Side-chain changes in a nanobody against a SufBD domain

The target was a SufBD core domain-containing protein from Candidatus Chisholmbacteria, belonging to the SUF system for iron-sulfur cluster assembly. The site lay along several strands and their adjoining loops, offering exposed backbone alongside hydrophobic and charged side chains.

The target sequence, possibly one domain of the protein: MEVRNYKIGENQSKQIVIEGSGQYVVELVGRGARAEIIGALTASGAEELHVDVTTHHRVPDTSADTFIRAVASDRSKVVLSGMIKIFRGAQKTNAFLTENVLIISDRAKADAVPKLEIEADDVRASHAATVSKINEEQLFYLRSRGLSEQSARELIVEGFLDVARKRIKSKKQ

The starting nanobody: EVQLVESGGGLVQTGDSLRLSCAASGSVSANDIMAWFRQAPGKQRELVARVLSPEEIHYADFAKVRFTISRDTAKQTVYLQMSSLRPEDTAVYYCAVDRGRDRYWGQGTQVTVSS

Folding the sequences together gives this model.
Amino acid sequence: MEVRNYKIGENQSKQIVIEGSGQYVVELVGRGARAEIIGALTASGAEELHVDVTTHHRVPDTSADTFIRAVASDRSKVVLSGMIKIFRGAQKTNAFLTENVLIISDRAKADAVPKLEIEADDVRASHAATVSKINEEQLFYLRSRGLSEQSARELIVEGFLDVARKRIKSKKQ
Amino acid sequence: EVQLVESGGGLVQTGDSLRLSCAASGSVSANDIMAWFRQAPGKQRELVARVLSPEEIHYADFAKVRFTISRDTAKQTVYLQMSSLRPEDTAVYYCAVDRGRDRYWGQGTQVTVSS
Repeated sequence: MEVRNYKIGENQSKQIVIEGSGQYVVELVGRGARAEIIGALTASGAEELHVDVTTHHRVPDTSADTFIRAVASDRSKVVLSGMIKIFRGAQKTNAFLTENVLIISDRAKADAVPKLEIEADDVRASHAATVSKINEEQLFYLRSRGLSEQSARELIVEGFLDVARKRIKSKKQ
Repeated sequence: EVQLVESGGGLVQTGDSLRLSCAASGSVSANDIMAWFRQAPGKQRELVARVLSPEEIHYADFAKVRFTISRDTAKQTVYLQMSSLRPEDTAVYYCAVDRGRDRYWGQGTQVTVSS
């Protein structure tokens, strides 16, 4: 699994877009450093998607917001792992991690495994992880409005992923 | 909305133990962090401990040895077991729930430790 490291210094901001399997390590090493980590991912066929995101808050006044949505279809496997580590002395940290996986087939598998390690008192941190199956009532409603099962599923998947996609800022360079 | 009600405070002597409880009304999910803070007279409110799950607990330095935080997710309740109490532990103890970026507070329960 590929390892990617990011260092974010004093008063720097960076948006990191997760495009596939990998281990992503984000080091917030300067006061005022900010990270936004975003993923909108799909796994199909027999693919195994493994994403591991870690944020290290090493100094005061850093922030990170991790938001990953993934879809597991066919016979694929999705594993989202997340870690927020707030080091001793890293006061005023704001760190949030959200991982949502939508399973849309009976043979697909998923897990979301977030973790917090907090060693500083005056911080705000949270994580939320969900692994859900497609909502049958929503599917029924869309089909009652004339969509095929496939089109209804595609609409639900796109709506689910668009929550993450619309956080992605347009980049020119 | 989350409403929090603390209980278990009181007047105790140096060396005593005391168990605080905080019950949440409304929905508190397994993803929310529950915590205890305290505020002594003339001082700023400070963290005592926070808990998400049994493997995800953080204590302030003064609390690491003498205090134990625990959580009953089914009852939406967090506990603080305090042992070997000292006069400097005298404070109003507040329960808190962190839900994403929001923090909700209880009204507090007084703990007074006499010499």

All structures and binding outcomes here were predicted, with no affinity measurements to support them. Residues are numbered sequentially along each chain, rather than by an antibody scheme. Each mutant was built from and compared with the current lead, initially the starting nanobody.

The first mutant changed Ile33 to Ser, Leu52 to Phe and Arg103 to Asn, and predicted binding was much weaker. Leu52 in CDR2 had rested against target His127, Arg103 in CDR3 against target Arg124, and Ile33 in CDR1 had grazed target Leu116. The mutant could not be placed reliably, so its new contacts were unknown.

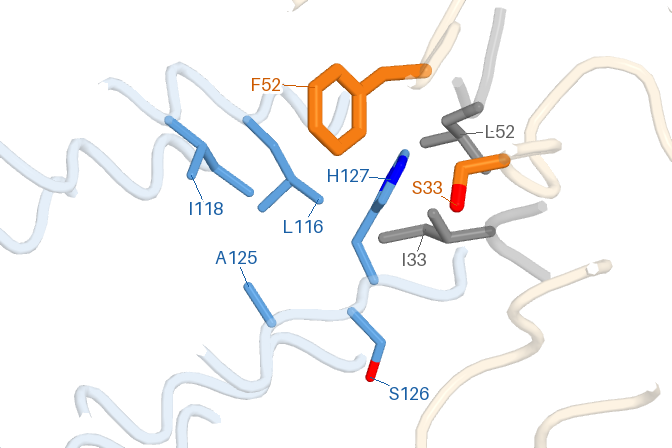
Leu52 to Phe and Ile33 to Ser near target Leu116 and His127, with old side chains gray, new ones orange and target residues blue. Each close-up shows one of several predicted models, with close polar atoms joined by dashes; the text goes by what most predictions agree on, which may be fewer bonds.

With Glu56 to Tyr, Arg99 to Pro and Gly100 to Gln, computed binding went down sharply. Glu56 had hydrogen-bonded to the backbone of target Leu116, while the other two made little or no contact. No dependable complex emerged; proline and the loss of flexible glycine may have distorted CDR3.

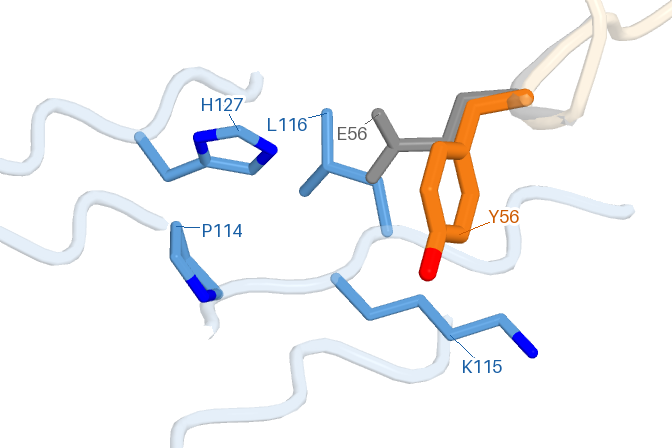
Glu56 to Tyr beside target Pro114, Lys115 and Leu116.

Changing Asn31 to Arg, Leu52 to Glu and Arg101 to His made the nanobody far less likely to bind, by the model. Arg101 had formed a salt bridge with target Asp65 and lain against target Phe96. Histidine is shorter and mostly neutral, probably a poor substitute, though the uncertain pose and simultaneous changes prevented assigning blame.

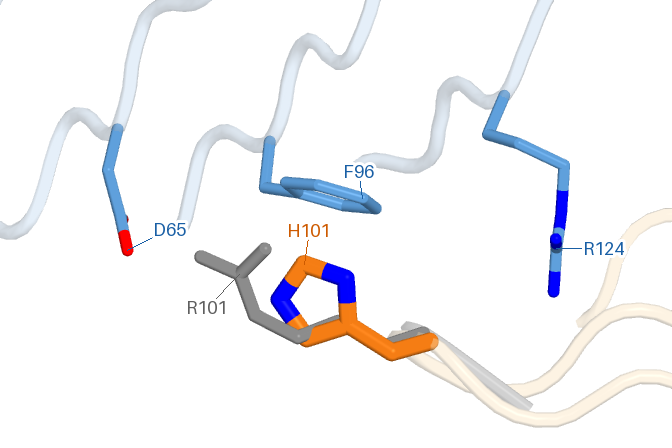
Arg101 to His with target Asp65, Phe96 and Arg124.

Arg50 to Lys, Leu52 to Lys and Arg101 to Phe greatly reduced predicted binding. Arg50 had hydrogen-bonded to the target backbone at Ala120, Asp121 and Val123. The new contacts were unresolved, but lysine lacks arginine's broad fan of donors, and phenylalanine cannot form a salt bridge.

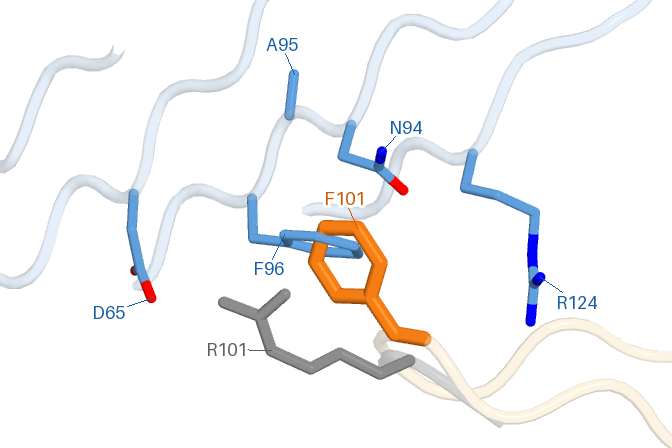
Arg101 to Phe near target Asp65 and Phe96.

After Leu52 to Tyr, Glu56 to Val and Arg103 to Leu, the modelled interface deteriorated badly, leaving no trustworthy pose. Arg103 had sat close to target Arg124, another positive charge. Any relief from removing that repulsion was apparently outweighed, perhaps by a bulky ring near target His127 or a lost hydrogen bond to target Leu116.

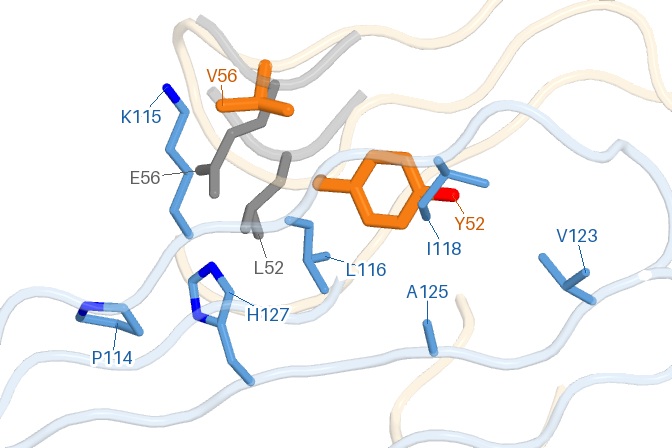
Glu56 to Val and Leu52 to Tyr near target Leu116 and His127.

Leu52 to Val, Tyr59 to His and Asp98 to Leu also gave much weaker predicted binding. Tyr59 had only brushed target Asp121, and Asp98 target Arg124. The mutant's placement was unclear, but valine may have fallen short of target His127, and leucine removed a negative charge near the target's arginine.

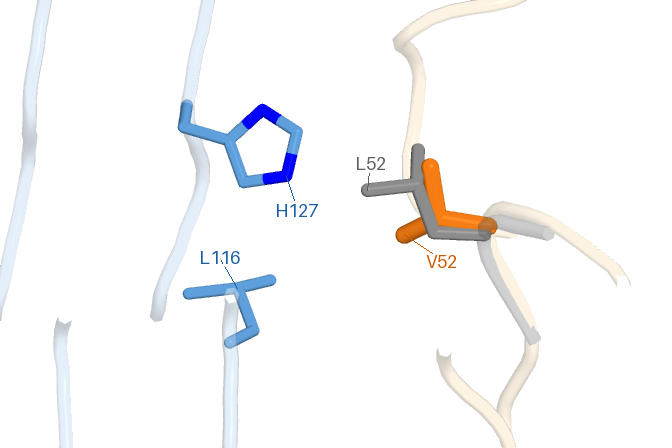
Leu52 to Val with target Leu116 and His127.

Ser53 to Thr improved predicted binding, and this mutant became the current lead. Neither residue held a lasting contact with the target from this CDR2 position, so direct contacts did not explain the gain. In the new model, binder Ile33 sat more firmly against target Leu116, while Asn31 only skimmed target Ala128, where it had previously packed.

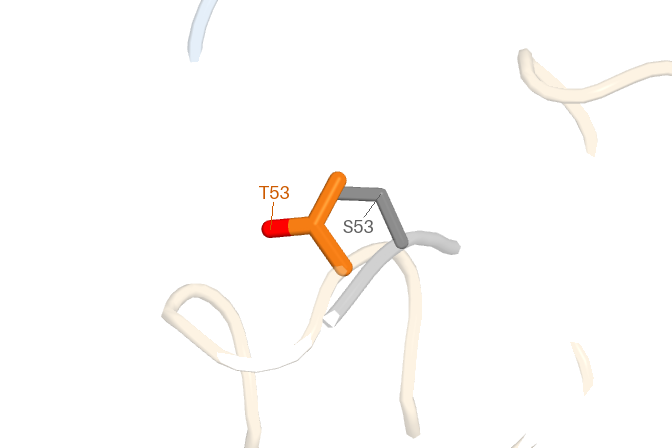
Ser53 to Thr in the nanobody.

Ile33 to Pro, Arg50 to Asp and Arg101 to Thr sent computed binding steeply down, with no reliable complex. Aspartate cannot donate the hydrogen bonds that Arg50 had offered the backbone of target Ala120 and Asp121, and threonine has no charge to pair with target Asp65. Either loss, or the proline, could have contributed.

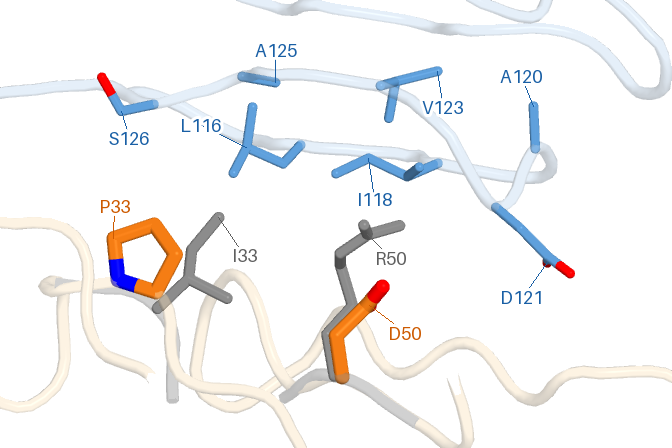
Arg50 to Asp and Ile33 to Pro near target Leu116, Ala120 and Asp121.

The mutant with Glu56 to Asp, His58 to Ile and Arg103 to Trp was much less likely to bind, by the model. His58 had lain along target Ile118 through Ala120, hydrogen-bonding to the Ile118 backbone and to Asp121. Isoleucine's side chain cannot make such bonds, a plausible cost, although no clear pose was available to confirm it.

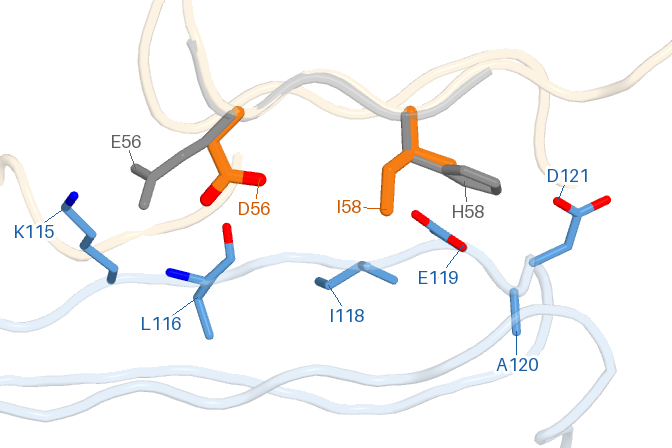
His58 to Ile and Glu56 to Asp near target Leu116, Ile118 and Asp121.

Gly100 to Lys, on its own, made predicted binding much weaker. Glycine had lightly touched target Phe96 and Ser126, and lysine gained a backbone hydrogen bond to Ser126. The contacts therefore did not account for the loss. One possibility was excess positive charge in an arginine-rich CDR3 facing target Arg124.

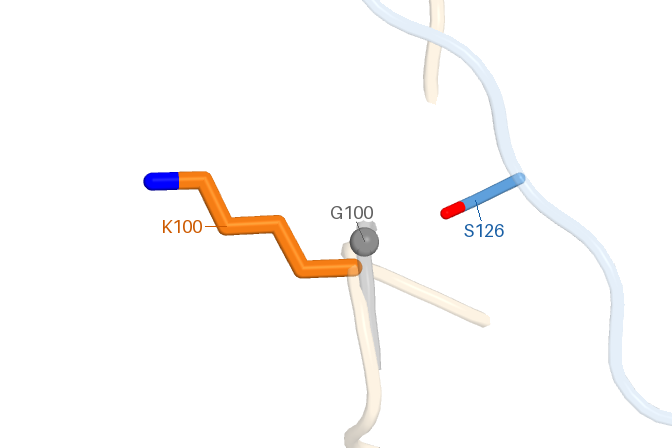
Gly100 to Lys beside target Ser126.

With Asn31 to Met, Glu56 to Ile and His58 to Asn, the modelled interface deteriorated severely. The two CDR2 changes replaced residues that had hydrogen-bonded to the backbone of target Leu116 and Ile118. No firm pose resulted; asparagine, although polar, may have lacked the reach and surface of histidine's ring.

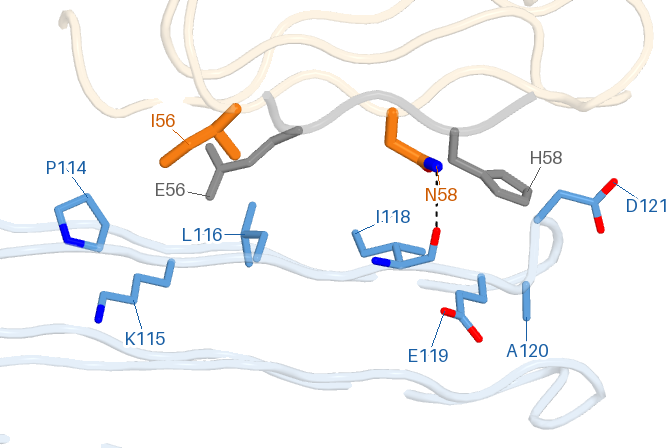
His58 to Asn and Glu56 to Ile near target Leu116, Ile118 and Asp121.

Asn31 to His left predicted binding essentially unchanged, and the change was not kept. Histidine replaced glancing contacts along target His127 through Ala129 with a hydrogen bond to the Ala129 backbone. Such a bond may gain little when it merely replaces one to water.

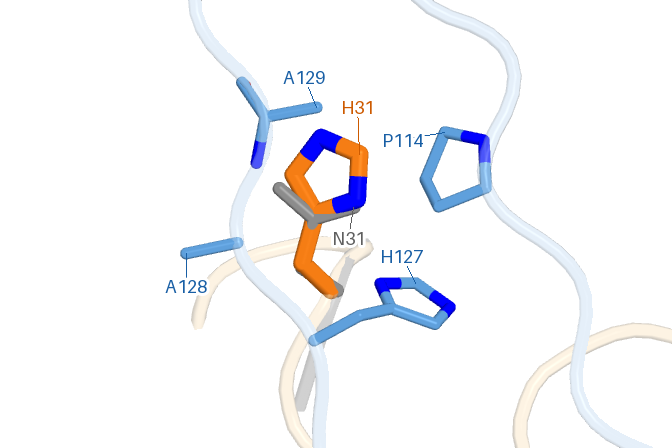
Asn31 to His with target Pro114, His127, Ala128 and Ala129.

Arg99 to Lys made little difference to computed binding, so the current lead stayed. Neither side chain engaged the target consistently, and the swap preserved the charge of CDR3.

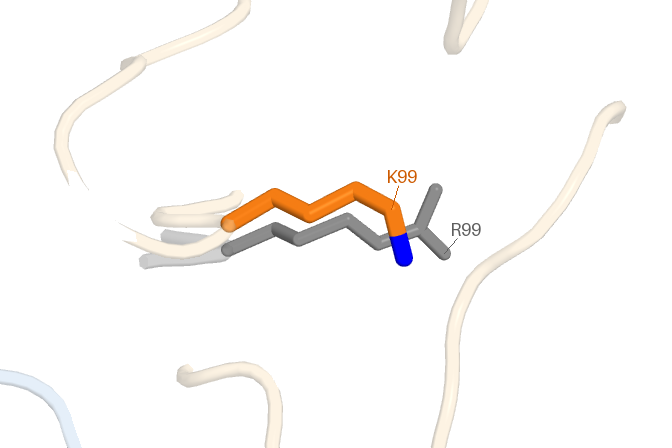
Arg99 to Lys in the nanobody.

When Arg50 to Asn, Glu56 to Trp and Arg101 to Tyr were combined, predicted binding was greatly reduced and the orientation became uncertain. Shortening Arg50 probably cost its hold on the backbone of target Ala120 and Asp121. Tyrosine might pack against target Phe96, but could not replace the salt bridge to target Asp65.

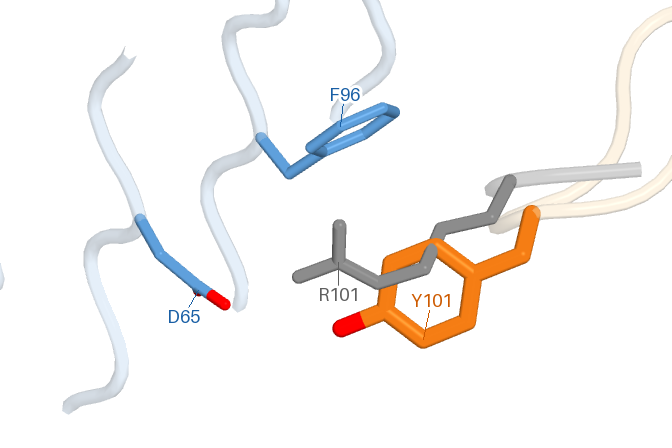
Arg101 to Tyr with target Asp65 and Phe96.

Asn31 to Leu, Arg99 to Lys and Gly100 to Met made predicted binding stronger, and all three joined Thr53 in the current lead. Where asparagine had made only faint contact, Leu31 nestled against target Pro114, His127, Ala128 and Ala129. Met100 covered target Phe96 and Ser126 through Ala128, adding a backbone hydrogen bond to Ser126, which Lys99 just grazed.

Because Lys99 alone had been neutral, the new hydrophobic packing was the likelier cause, though the shares of Leu31 and Met100 could not be separated. Lysine at position 100 had also bonded to target Ser126 yet fared poorly, suggesting that the side chain's character mattered more than that bond.

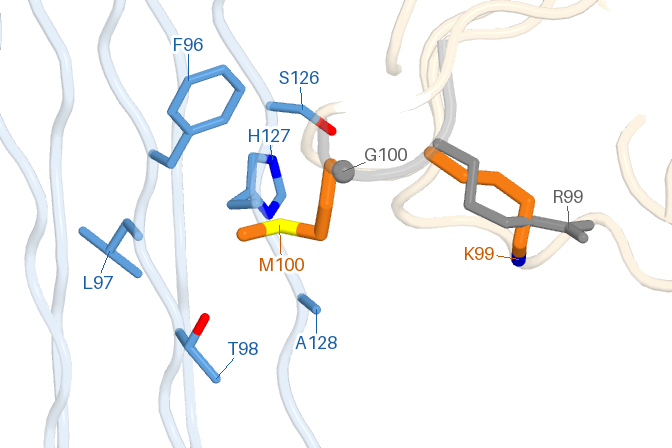
Gly100 to Met and Arg99 to Lys near target Phe96, Ser126 and Ala128.

Following Arg50 to Ile, Tyr59 to Trp and Asp98 to Trp, computed binding fell a long way. Arg50 had leaned on target Ile118 while bonding to the backbone of target Ala120 and Asp121, and isoleucine could mimic only the packing. The large tryptophans may also have crowded the interface, but no credible pose showed this.

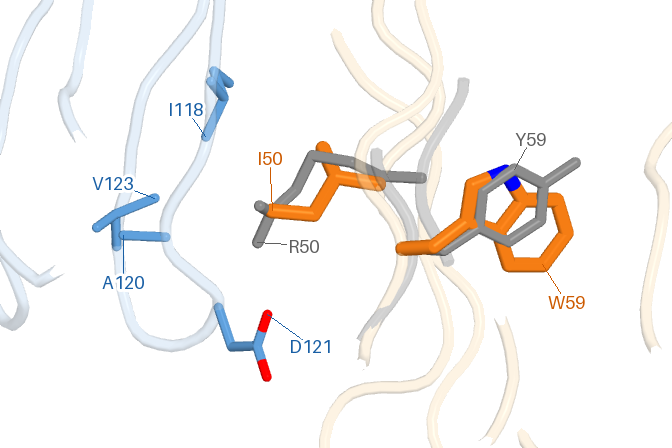
Arg50 to Ile and Tyr59 to Trp near target Ile118, Ala120 and Asp121.

Asp98 to Pro alone left the nanobody far less likely to bind, by the model, and without a settled pose. Aspartate had made only slight contact with target Arg124 through Ser126. Proline may have bent the base of CDR3, or the negative charge near target Arg124 may have mattered more than those contacts suggested.

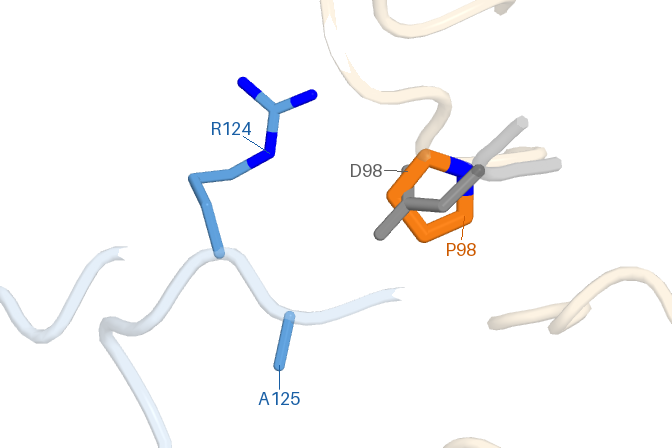
Asp98 to Pro beside target Arg124 and Ala125.

With Val28 to Ile, Ile57 to Thr and Tyr59 to Gly, the modelled interface improved, and the mutant became the current lead. Positions 28 and 57 had no stable target contact before or after, and position 59 still only brushed target Asp121.

The differences appeared elsewhere. Binder Asp98 gained a salt bridge with target Arg124, Ile33 settled against target Ser126, and Leu52 traded packing on target His127 for Ile118, while Glu56 lost its bond to target Leu116. The changes may have let the nanobody reseat slightly, but none could be credited individually.

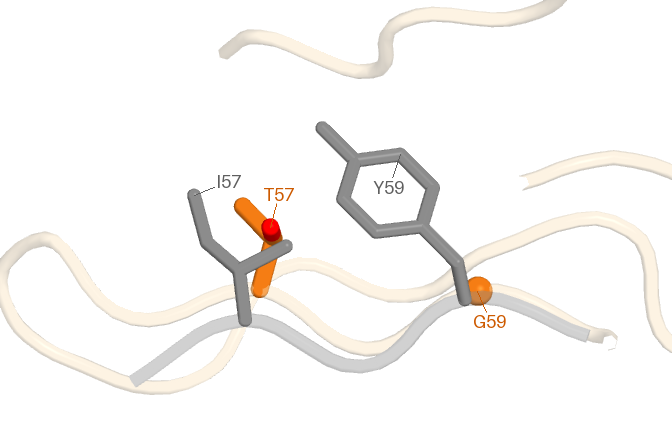
Tyr59 to Gly and Ile57 to Thr in the nanobody.

This was the best design overall, with far stronger predicted binding than the start. It carried Val28 to Ile, Asn31 to Leu, Ser53 to Thr, Ile57 to Thr, Tyr59 to Gly, Arg99 to Lys and Gly100 to Met.

Its sequence: EVQLVESGGGLVQTGDSLRLSCAASGSISALDIMAWFRQAPGKQRELVARVLTPEETHGADFAKVRFTISRDTAKQTVYLQMSSLRPEDTAVYYCAVDKMRDRYWGQGTQVTVSS

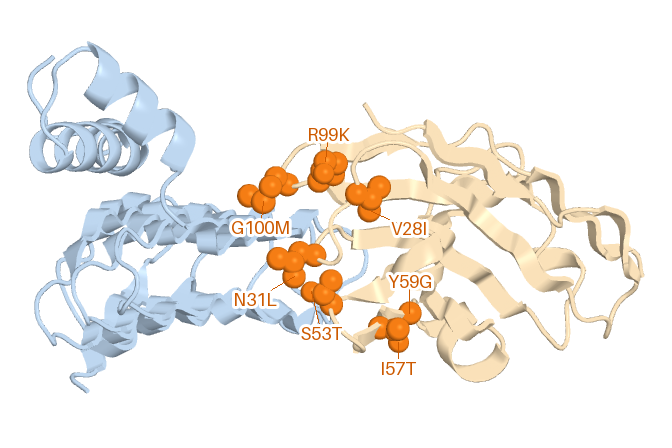
The final complex, with the target pale blue, the nanobody pale orange and side chains that differ from the start as orange spheres.

For this target, the predictions favored retaining polar anchors and adding hydrophobic packing around them. Binder Arg50 and His58 held the target stretch from Ile118 to Asp121, while Arg101, Asp98 and framework Asp61 paired with target Asp65, Arg124 and Arg88, respectively. Nonpolar Leu31 and Met100 suited the target surface around Phe96, Pro114 and Ala128, with Ile33 and Leu52 covering target Leu116.

The predictions disfavored lysine at binder position 100 and proline at 98, each tested alone. Every mutant replacing Ile33, Arg50, Leu52, Glu56, His58, Arg101 or Arg103 also fared badly, though always with other changes present. The model therefore favored leaving those residues intact and varying positions with little direct contact, while avoiding extra positive charge or proline in CDR3.